# Refining a minibinder against *Marivirga lumbricoides* thioredoxin

Target, the thiol reductase thioredoxin: MIELTEDNLKEIVETNDMVMVQYGATWCGNCKITKPKFRRLGDENENIKFVYVDAEKLPNSRALAEVSNLPTFAGFRNGKLVNSVAGNKPSIITDLLNEVTNN

Starting binder, 94 residues: DFKYLNVNVRFDDEELEENKEYTADEISENDGFKKEELKEILKGFKSEKKRNKSILKELIKSKKKTKKDKEAIKLLKIAISNIDIIIDKIKKLL

Predicted structure:
Amino acid sequence: MIELTEDNLKEIVETNDMVMVQYGATWCGNCKITKPKFRRLGDENENIKFVYVDAEKLPNSRALAEVSNLPTFAGFRNGKLVNSVAGNKPSIITDLLNEVTNN
Amino acid sequence: DFKYLNVNVRFDDEELEENKEYTADEISENDGFKKEELKEILKGFKSEKKRNKSILKELIKSKKKTKKDKEAIKLLKIAISNIDIIIDKIKKLL
């Protein structure tokens, strides 16, 4: 899992076939629940780029998806947004991964 | 703006209760969380509570409240109450 420090998610999305993103913030409690789950899923799927983005600090990277609540998960394939989903339901991350890999 | 709308842009009363239930279930299962991860989650919710209280104070102080401002005040009060319940559950696990 990459914790993004530069506001360059667009470059990562354009240079990798499949990208999964968790948008969070330092004050977001649910983000701290989902972050270790997102990291573990990334470790299990090394062929896919998993990126953590602070949505408050990195506005250009946030703009690639519809981020109005946290956490929000976004999946990208071949440089295009496949879907973005907000919430903390257990299946959100895995369902989004399946959407990215099956499209 | 992102700062003021995070709580109220997506959630109504029903969604806030549903999100509370899922958060409580994830913490209660505890088979995926180390003690240090629980401490970080607790810090996160304490910080979120402070932020929500600060936004709530600003909205209550405003002399001209839109319909959206009044809805945000209602949702922030519910969110703060839900966060208190989650914090209490985490503390019992530590």
């Amino acid at each position: 899992m990459i914790e993004l420090t530069e506001d360059n998610l667009k470059e990562i999305v354009e240079t990798n076939d499949m990208v999964m993103v968790q948008y969070g913030a330092t004050w977001c409690g649910n983000c701290k629940i989902t972050k270790p789950k997102f990291r573990r899923l990334g470790d299990e799927n090394e062929n896919i780029k998993f990126v953590y983005v602070d949505a408050e600090k990195l506005p250009n990277s946030r703009a690639l998806a519809e981020v109005s609540n946290l956490p929000t998960f976004a999946g990208f394939r071949n440089g295009k947004l496949v879907n973005s989903v907000a919430g903390n339901k257990p299946s959100i991350i895995t369902d989004l991964l399946n959407e990215v890999t099956n499209n | 703006d992102f700062k003021y709308l995070n709580v109220n842009v997506r959630f109504d009363d029903e969604e806030l209760e549903e999100n509370k239930e899922y958060t409580a279930d994830e913490i209660s299962e505890n088979d995926g969380f180390k003690k240090e991860e629980l401490k970080e989650i607790l810090k996160g919710f304490k910080s979120e509570k402070k932020r929500n209280k600060s936004i709530l104070k600003e909205l209550i102080k405003s002399k001209k409240k839109t319909k959206k401002d009044k809805e945000a005040i209602k949702l922030l009060k519910i969110a703060i109450s839900n966060i208190d319940i989650i914090i209490d559950k985490i503390k019992k696990l530590l």

The binder's two helices meet a site that combines the target's Trp27 loop, a helical stretch bearing Asn30, Lys32, Ile33 and Lys37, and a loop spanning Asn88 to Pro90. All structures and binding changes here are computational predictions, not experimental observations.

Each trial is compared with the reference, the best design so far. Replacements are always in the binder and carry forward only where stated.

## Trial 1: R10N, F11K

Binder loop residues Arg10 and Phe11 both rest against target Asn69. Replacing them leaves computed binding about the same. Neither new residue holds a contact, but binder Leu5 and Asn6 gain interactions that may compensate.

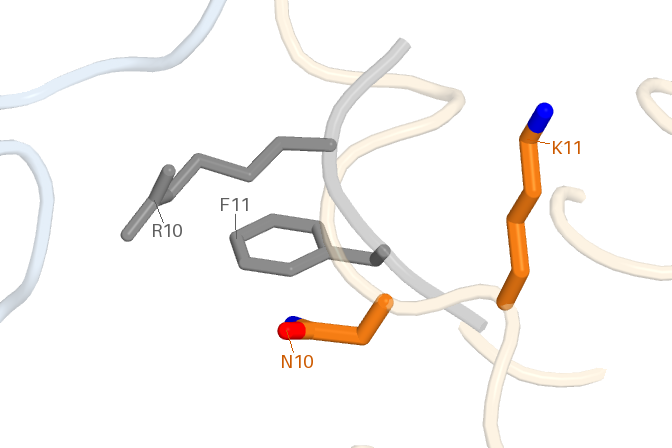
R10N and F11K, with the old binder overlaid on the new pose, old side chains gray and new ones orange; target residues, blue elsewhere, are too distant to appear. Only one of the repeated predictions is pictured each time, with dashes for its possible hydrogen bonds; the text counts only contacts that most of the models share.

## Trial 2: E26K, E37G, R51Y

In helix 1, Glu26 forms a salt bridge with target Lys37; in helix 2, Glu37 grazes target Pro36 and Arg40, and Arg51 lies against target Trp27. Computed binding goes down sharply. Tyr51 still meets the tryptophan, but Lys26 puts a positive charge beside target Lys37. Repulsion plausibly contributes, though any of the replacements could share the blame.

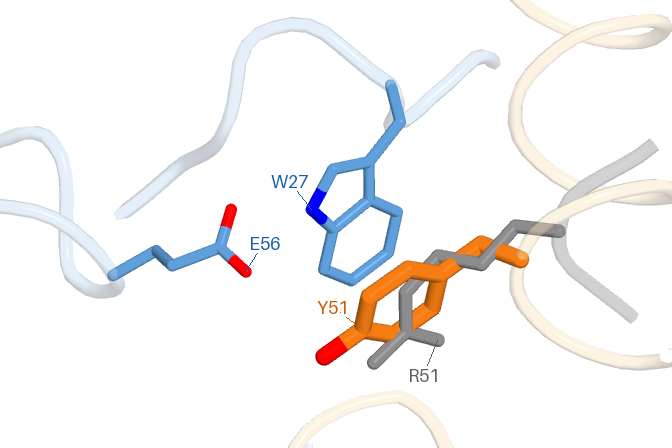
R51Y with target Trp27 and Glu56.

## Trial 3: R51L

Arg51, the neighbor of target Trp27, now changes alone. Leucine is predicted to impair binding. It still touches the ring, so the loss may reflect arginine's longer reach or the attraction between a cation and an aromatic face.

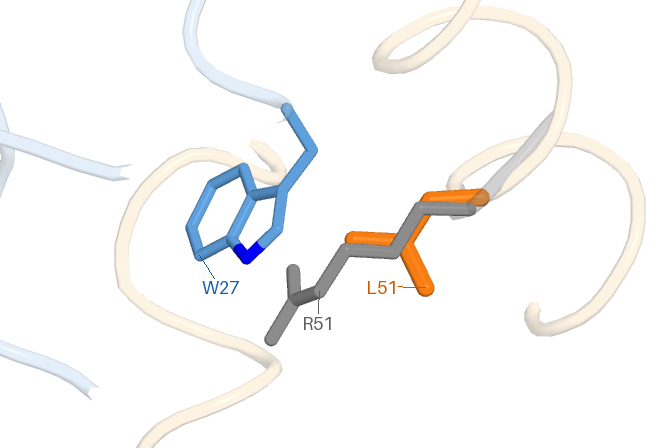
R51L with target Trp27.

## Trial 4: F2R, E18Y, E26M

Loop residue Phe2 contacts target Glu56 and Arg62, while Glu18 and Glu26 in helix 1 pair with target Lys89 and Lys37. The calculation shows little net change. Arg2 sits near the like-charged target Arg62, Tyr18 leans on target Pro90, and Met26 finds no lasting partner. New packing may offset the poorer electrostatics.

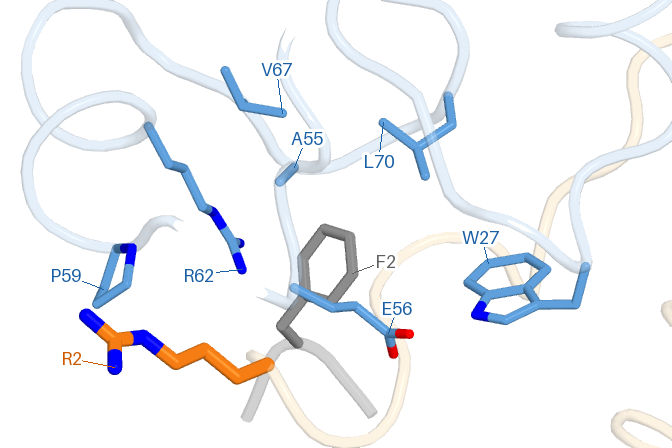
F2R with target Trp27, Glu56, Arg62 and their neighbors.

## Trial 5: E26I

This replacement alone removes Glu26's salt bridge to target Lys37. Predicted binding holds roughly steady. Ile26 only brushes target Lys37 and Asn88, while binder Phe33 gains contact with that lysine. The salt bridge appears dispensable in this setting.

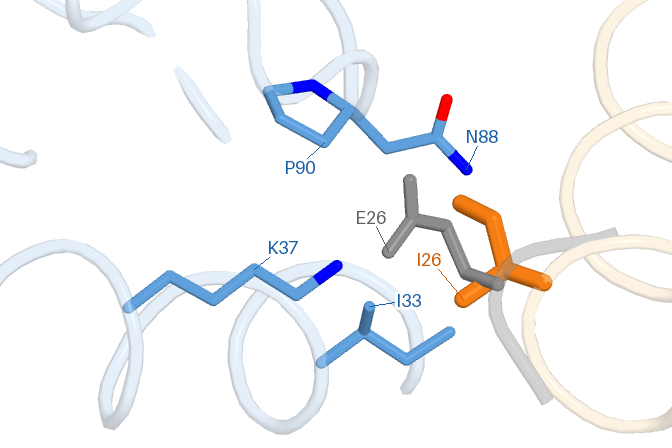
E26I with target Ile33, Lys37, Asn88 and Pro90.

## Trial 6: G32W, F45L, R51K

Loop residue Gly32 makes a backbone hydrogen bond to target Arg40. In helix 2, Phe45 covers target Gly29, Asn30 and Ile33, and Arg51 meets target Trp27. The combination is strongly disfavored by the calculation. The binder adopts a different pose, with Trp32 reaching target Pro90 and Ser91, Leu45 keeping only target Ile33, and Lys51 disengaged. Weakened anchoring by helix 2 is one possible cause.

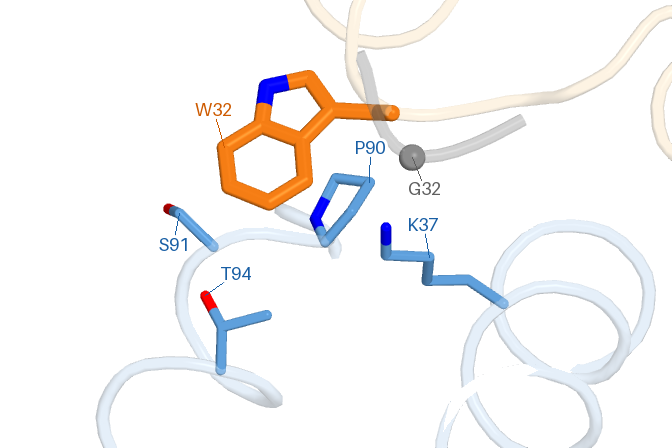
G32W with target Lys37, Pro90, Ser91 and Thr94, the old binder overlaid on the new pose.

## Trial 7: N19E, Y22K

In helix 1, Asn19 skims target Asn88, and Tyr22 lies across target Lys89 and Pro90. Computed binding is essentially unchanged. Glu19 gains a hydrogen bond to target Asn30, whereas Lys22 trades aromatic packing for a positive charge near target Lys89. A gain and a loss may be cancelling.

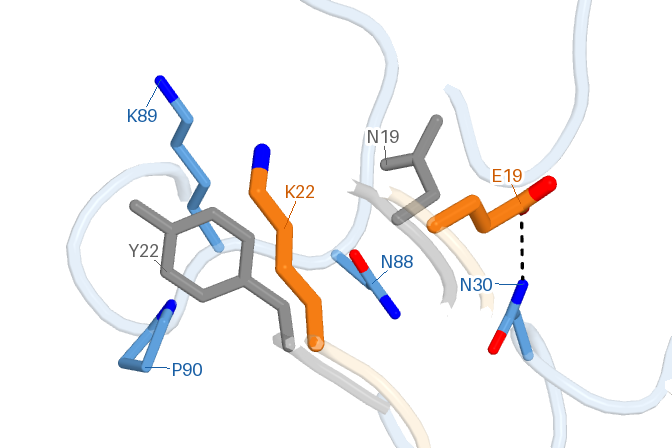
Y22K and N19E with target Asn30, Asn88, Lys89 and Pro90.

## Trial 8: R10V, F11K, E26M

Arg10 and Phe11 touch target Asn69, and Glu26 pairs with target Lys37. Together these replacements are predicted to improve binding, and all three enter the reference.

Val10 and Lys11 make no persistent contact, but Met26 settles against target Ile33, Lys37 and Asn88, while binder Glu29 takes over the salt bridge. Flexible, nonpolar methionine may thus add packing without sacrificing the charge pair. Context evidently matters, since the same methionine finds no partner in trial 4.

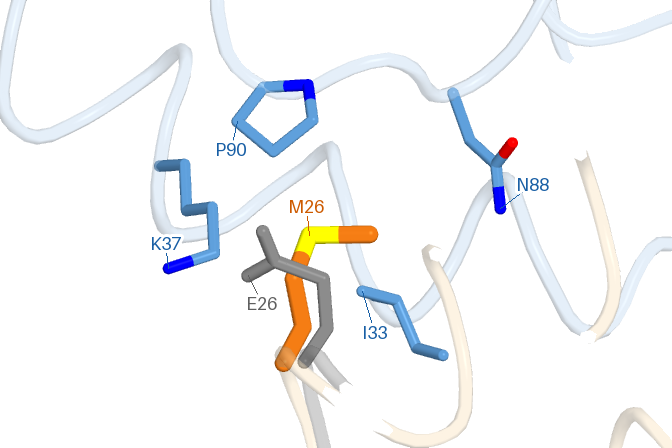
E26M with target Ile33, Lys37, Asn88 and Pro90.

## Trial 9: M26H, F33I, I41Y

Binder Met26, Phe33 in the following loop and Ile41 in helix 2 all converge on target Ile33. Computed binding falls steeply. His26 keeps only that contact, the binder's new Ile33 disengages, and Tyr41 retains its predecessor's partners. Binder Thr23 and Ile27 also leave target Ile33, and the salt bridge from binder Glu29 breaks, suggesting that the whole cluster is disturbed.

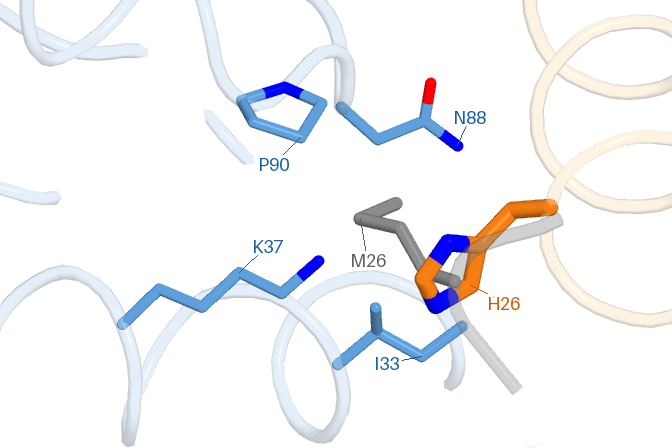
M26H with target Ile33, Lys37, Asn88 and Pro90.

## Trial 10: V10N, N19E

Val10 has no stable target partner, and Asn19 now makes a backbone hydrogen bond to target Asn88. Computed binding goes up, and both replacements are kept. Asn10 remains free and Glu19 keeps the same bond, so the contacts do not explain the gain. A negative charge may suit this lysine-rich surface.

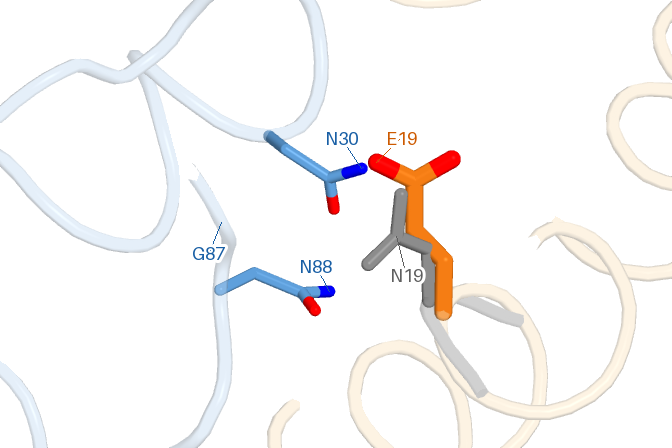
N19E with target Asn30, Gly87 and Asn88.

## Trial 11: E19K, E48D

Glu19 bonds to target Asn88, while Glu48 in helix 2 lies against target Trp27 and hydrogen-bonds to the backbone of target Gly29. The pair is predicted to impair binding severely. The pose shifts: Lys19 only grazes target Asn69, Asp48 forms a salt bridge with target Lys32, and binder Tyr22 loses its packing. Aspartate may be too short to preserve glutamate's contacts, though the charge reversal could matter as much.

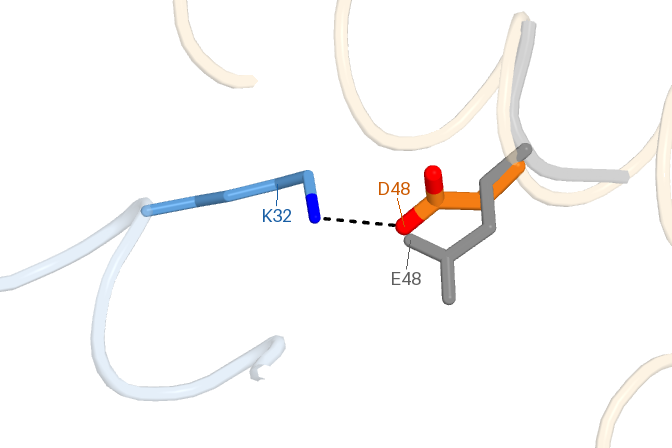
E48D with target Lys32, the old binder overlaid on the new pose.

## Trial 12: G44A

Gly44 in helix 2 makes only glancing contact with target Thr26, Trp27, Gly29 and Lys32. Alanine is favored by the calculation and joins the reference. It rests against target Lys32, probably filling a small gap with its methyl group. Alanine also prefers a helical conformation more than glycine does, which may steady this segment.

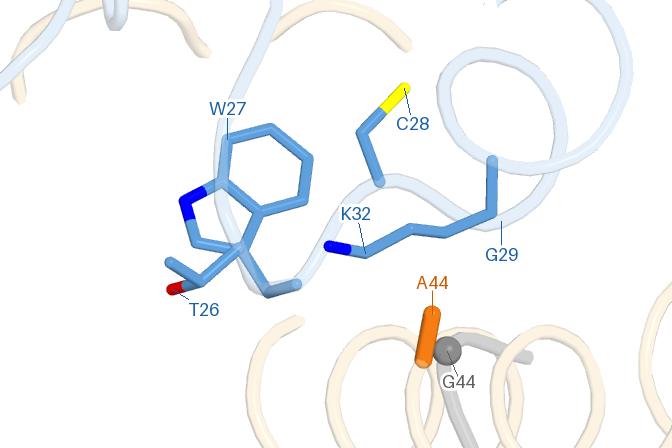
G44A with target Thr26, Trp27, Cys28, Gly29 and Lys32.

## Trial 13: E48H

Glu48, which engages target Trp27 and Gly29, changes by itself. Computed binding goes down. In a different pose, His48 touches target Trp27 and hydrogen-bonds to target Lys32, but the bond to target Gly29 is gone. A carboxylate is a good acceptor for a backbone NH, and that link may help position the binder.

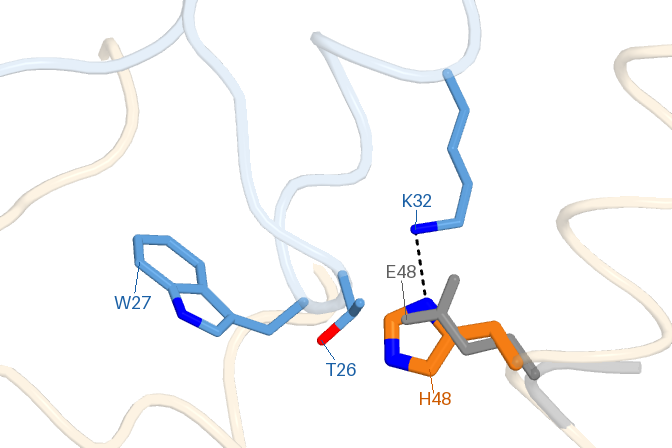
E48H with target Thr26, Trp27 and Lys32, the old binder overlaid on the new pose.

## Trial 14: Y4Q, E19T, E48W

Loop residue Tyr4 has no regular contact, Glu19 now hydrogen-bonds to target Asn30 and Asn88, and Glu48 holds target Trp27 and Gly29. The calculation heavily disfavors this set. As the pose shifts, Gln4 stays free, Thr19 bonds to target Leu70 and Asn88, and Trp48 spreads over target Trp27, Gly29 and Lys32. These contacts seem unable to make up for the lost hydrogen bonds to target Asn30 and Gly29.

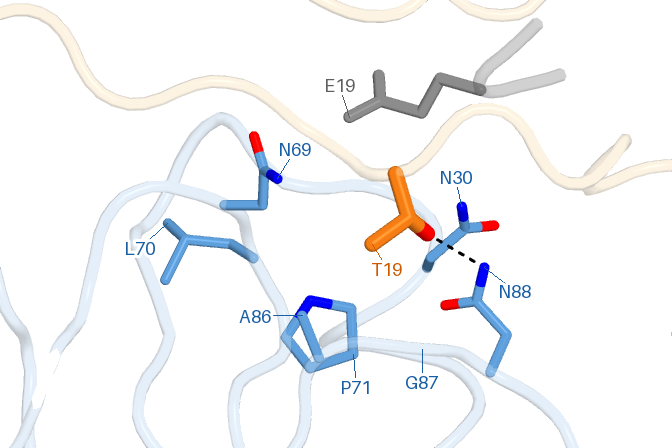
E19T with target Asn30, Leu70, Ala86, Asn88 and their neighbors, the old binder overlaid on the new pose.

## Trial 15: N10A, M26I, I41T

Asn10 lightly touches target Ser68 and Asn69; Met26 spans target Ile33, Lys37 and Asn88; Ile41 abuts target Lys32 and Ile33. A large drop in computed binding follows. Ala10 is out of contact, Ile26 reaches only target Ile33, and binder Glu29 loses its salt bridge. Thr41 keeps both partners but is smaller and more polar. Poorer nonpolar coverage is a likely cause, though no replacement is isolated.

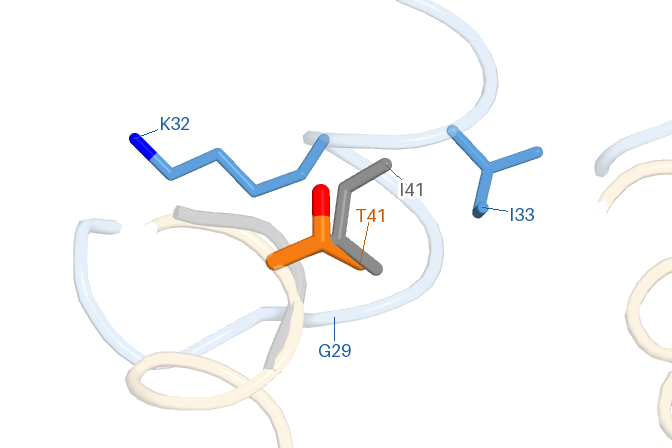
I41T with target Gly29, Lys32 and Ile33.

## Trial 16: E19M, E48R

Glu19 bonds to target Asn30 and Asn88, and Glu48 to target Gly29. Replacing both is predicted to impair binding greatly. Met19 merely brushes target Leu70, Gly87 and Asn88, while Arg48 retains only the contact with target Trp27. Neither side chain can accept hydrogen bonds as glutamate does, which probably contributes.

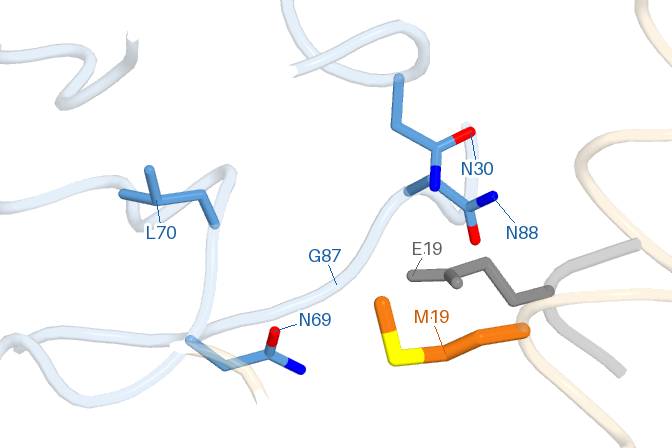
E19M with target Asn30, Asn69, Leu70, Gly87 and Asn88.

## The resulting design: R10N, F11K, N19E, E26M, G44A

The best design is the reference set in trial 12. Its predicted binding is far better than the starting binder's, and its interface is modelled with confidence.

Final sequence: DFKYLNVNVNKDDEELEEEKEYTADMISENDGFKKEELKEILKAFKSEKKRNKSILKELIKSKKKTKKDKEAIKLLKIAISNIDIIIDKIKKLL

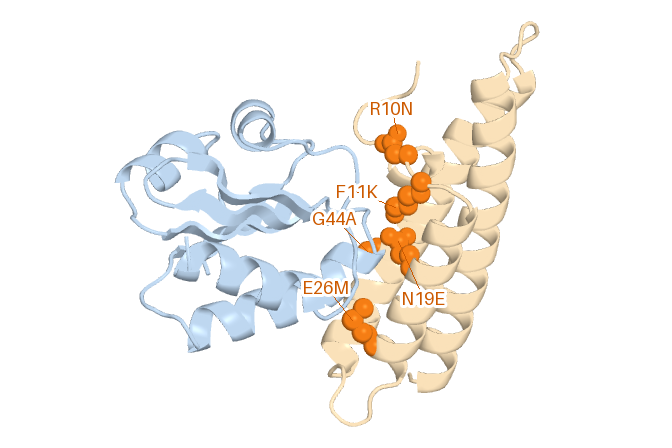
The final complex, with the target pale blue, the binder pale orange and side chains that differ from the start as orange spheres.

## What this target wants from a binder

The predictions favor a largely nonpolar cluster around target Ile33, supplied by binder Thr23, Met26, Ile27, Phe33, Ile41 and Phe45. At its edges, binder Glu29 pairs with target Lys37, and a small alanine at binder position 44 fits against target Lys32.

Beside target Trp27, they favor arginine at binder position 51 and glutamate at 48, where it reaches the backbone of target Gly29. Across the site, binder Glu19 and Thr23 hydrogen-bond to target Asn30 and Asn88, and the ring of binder Tyr22 covers target Lys89 and Pro90. Binder positions 10 and 11 appear more tolerant.

The calculations argue against replacing binder Glu48 or Arg51. On the less direct evidence of combined replacements, they also discourage smaller or more polar residues in the cluster and positive charges facing the target's lysines.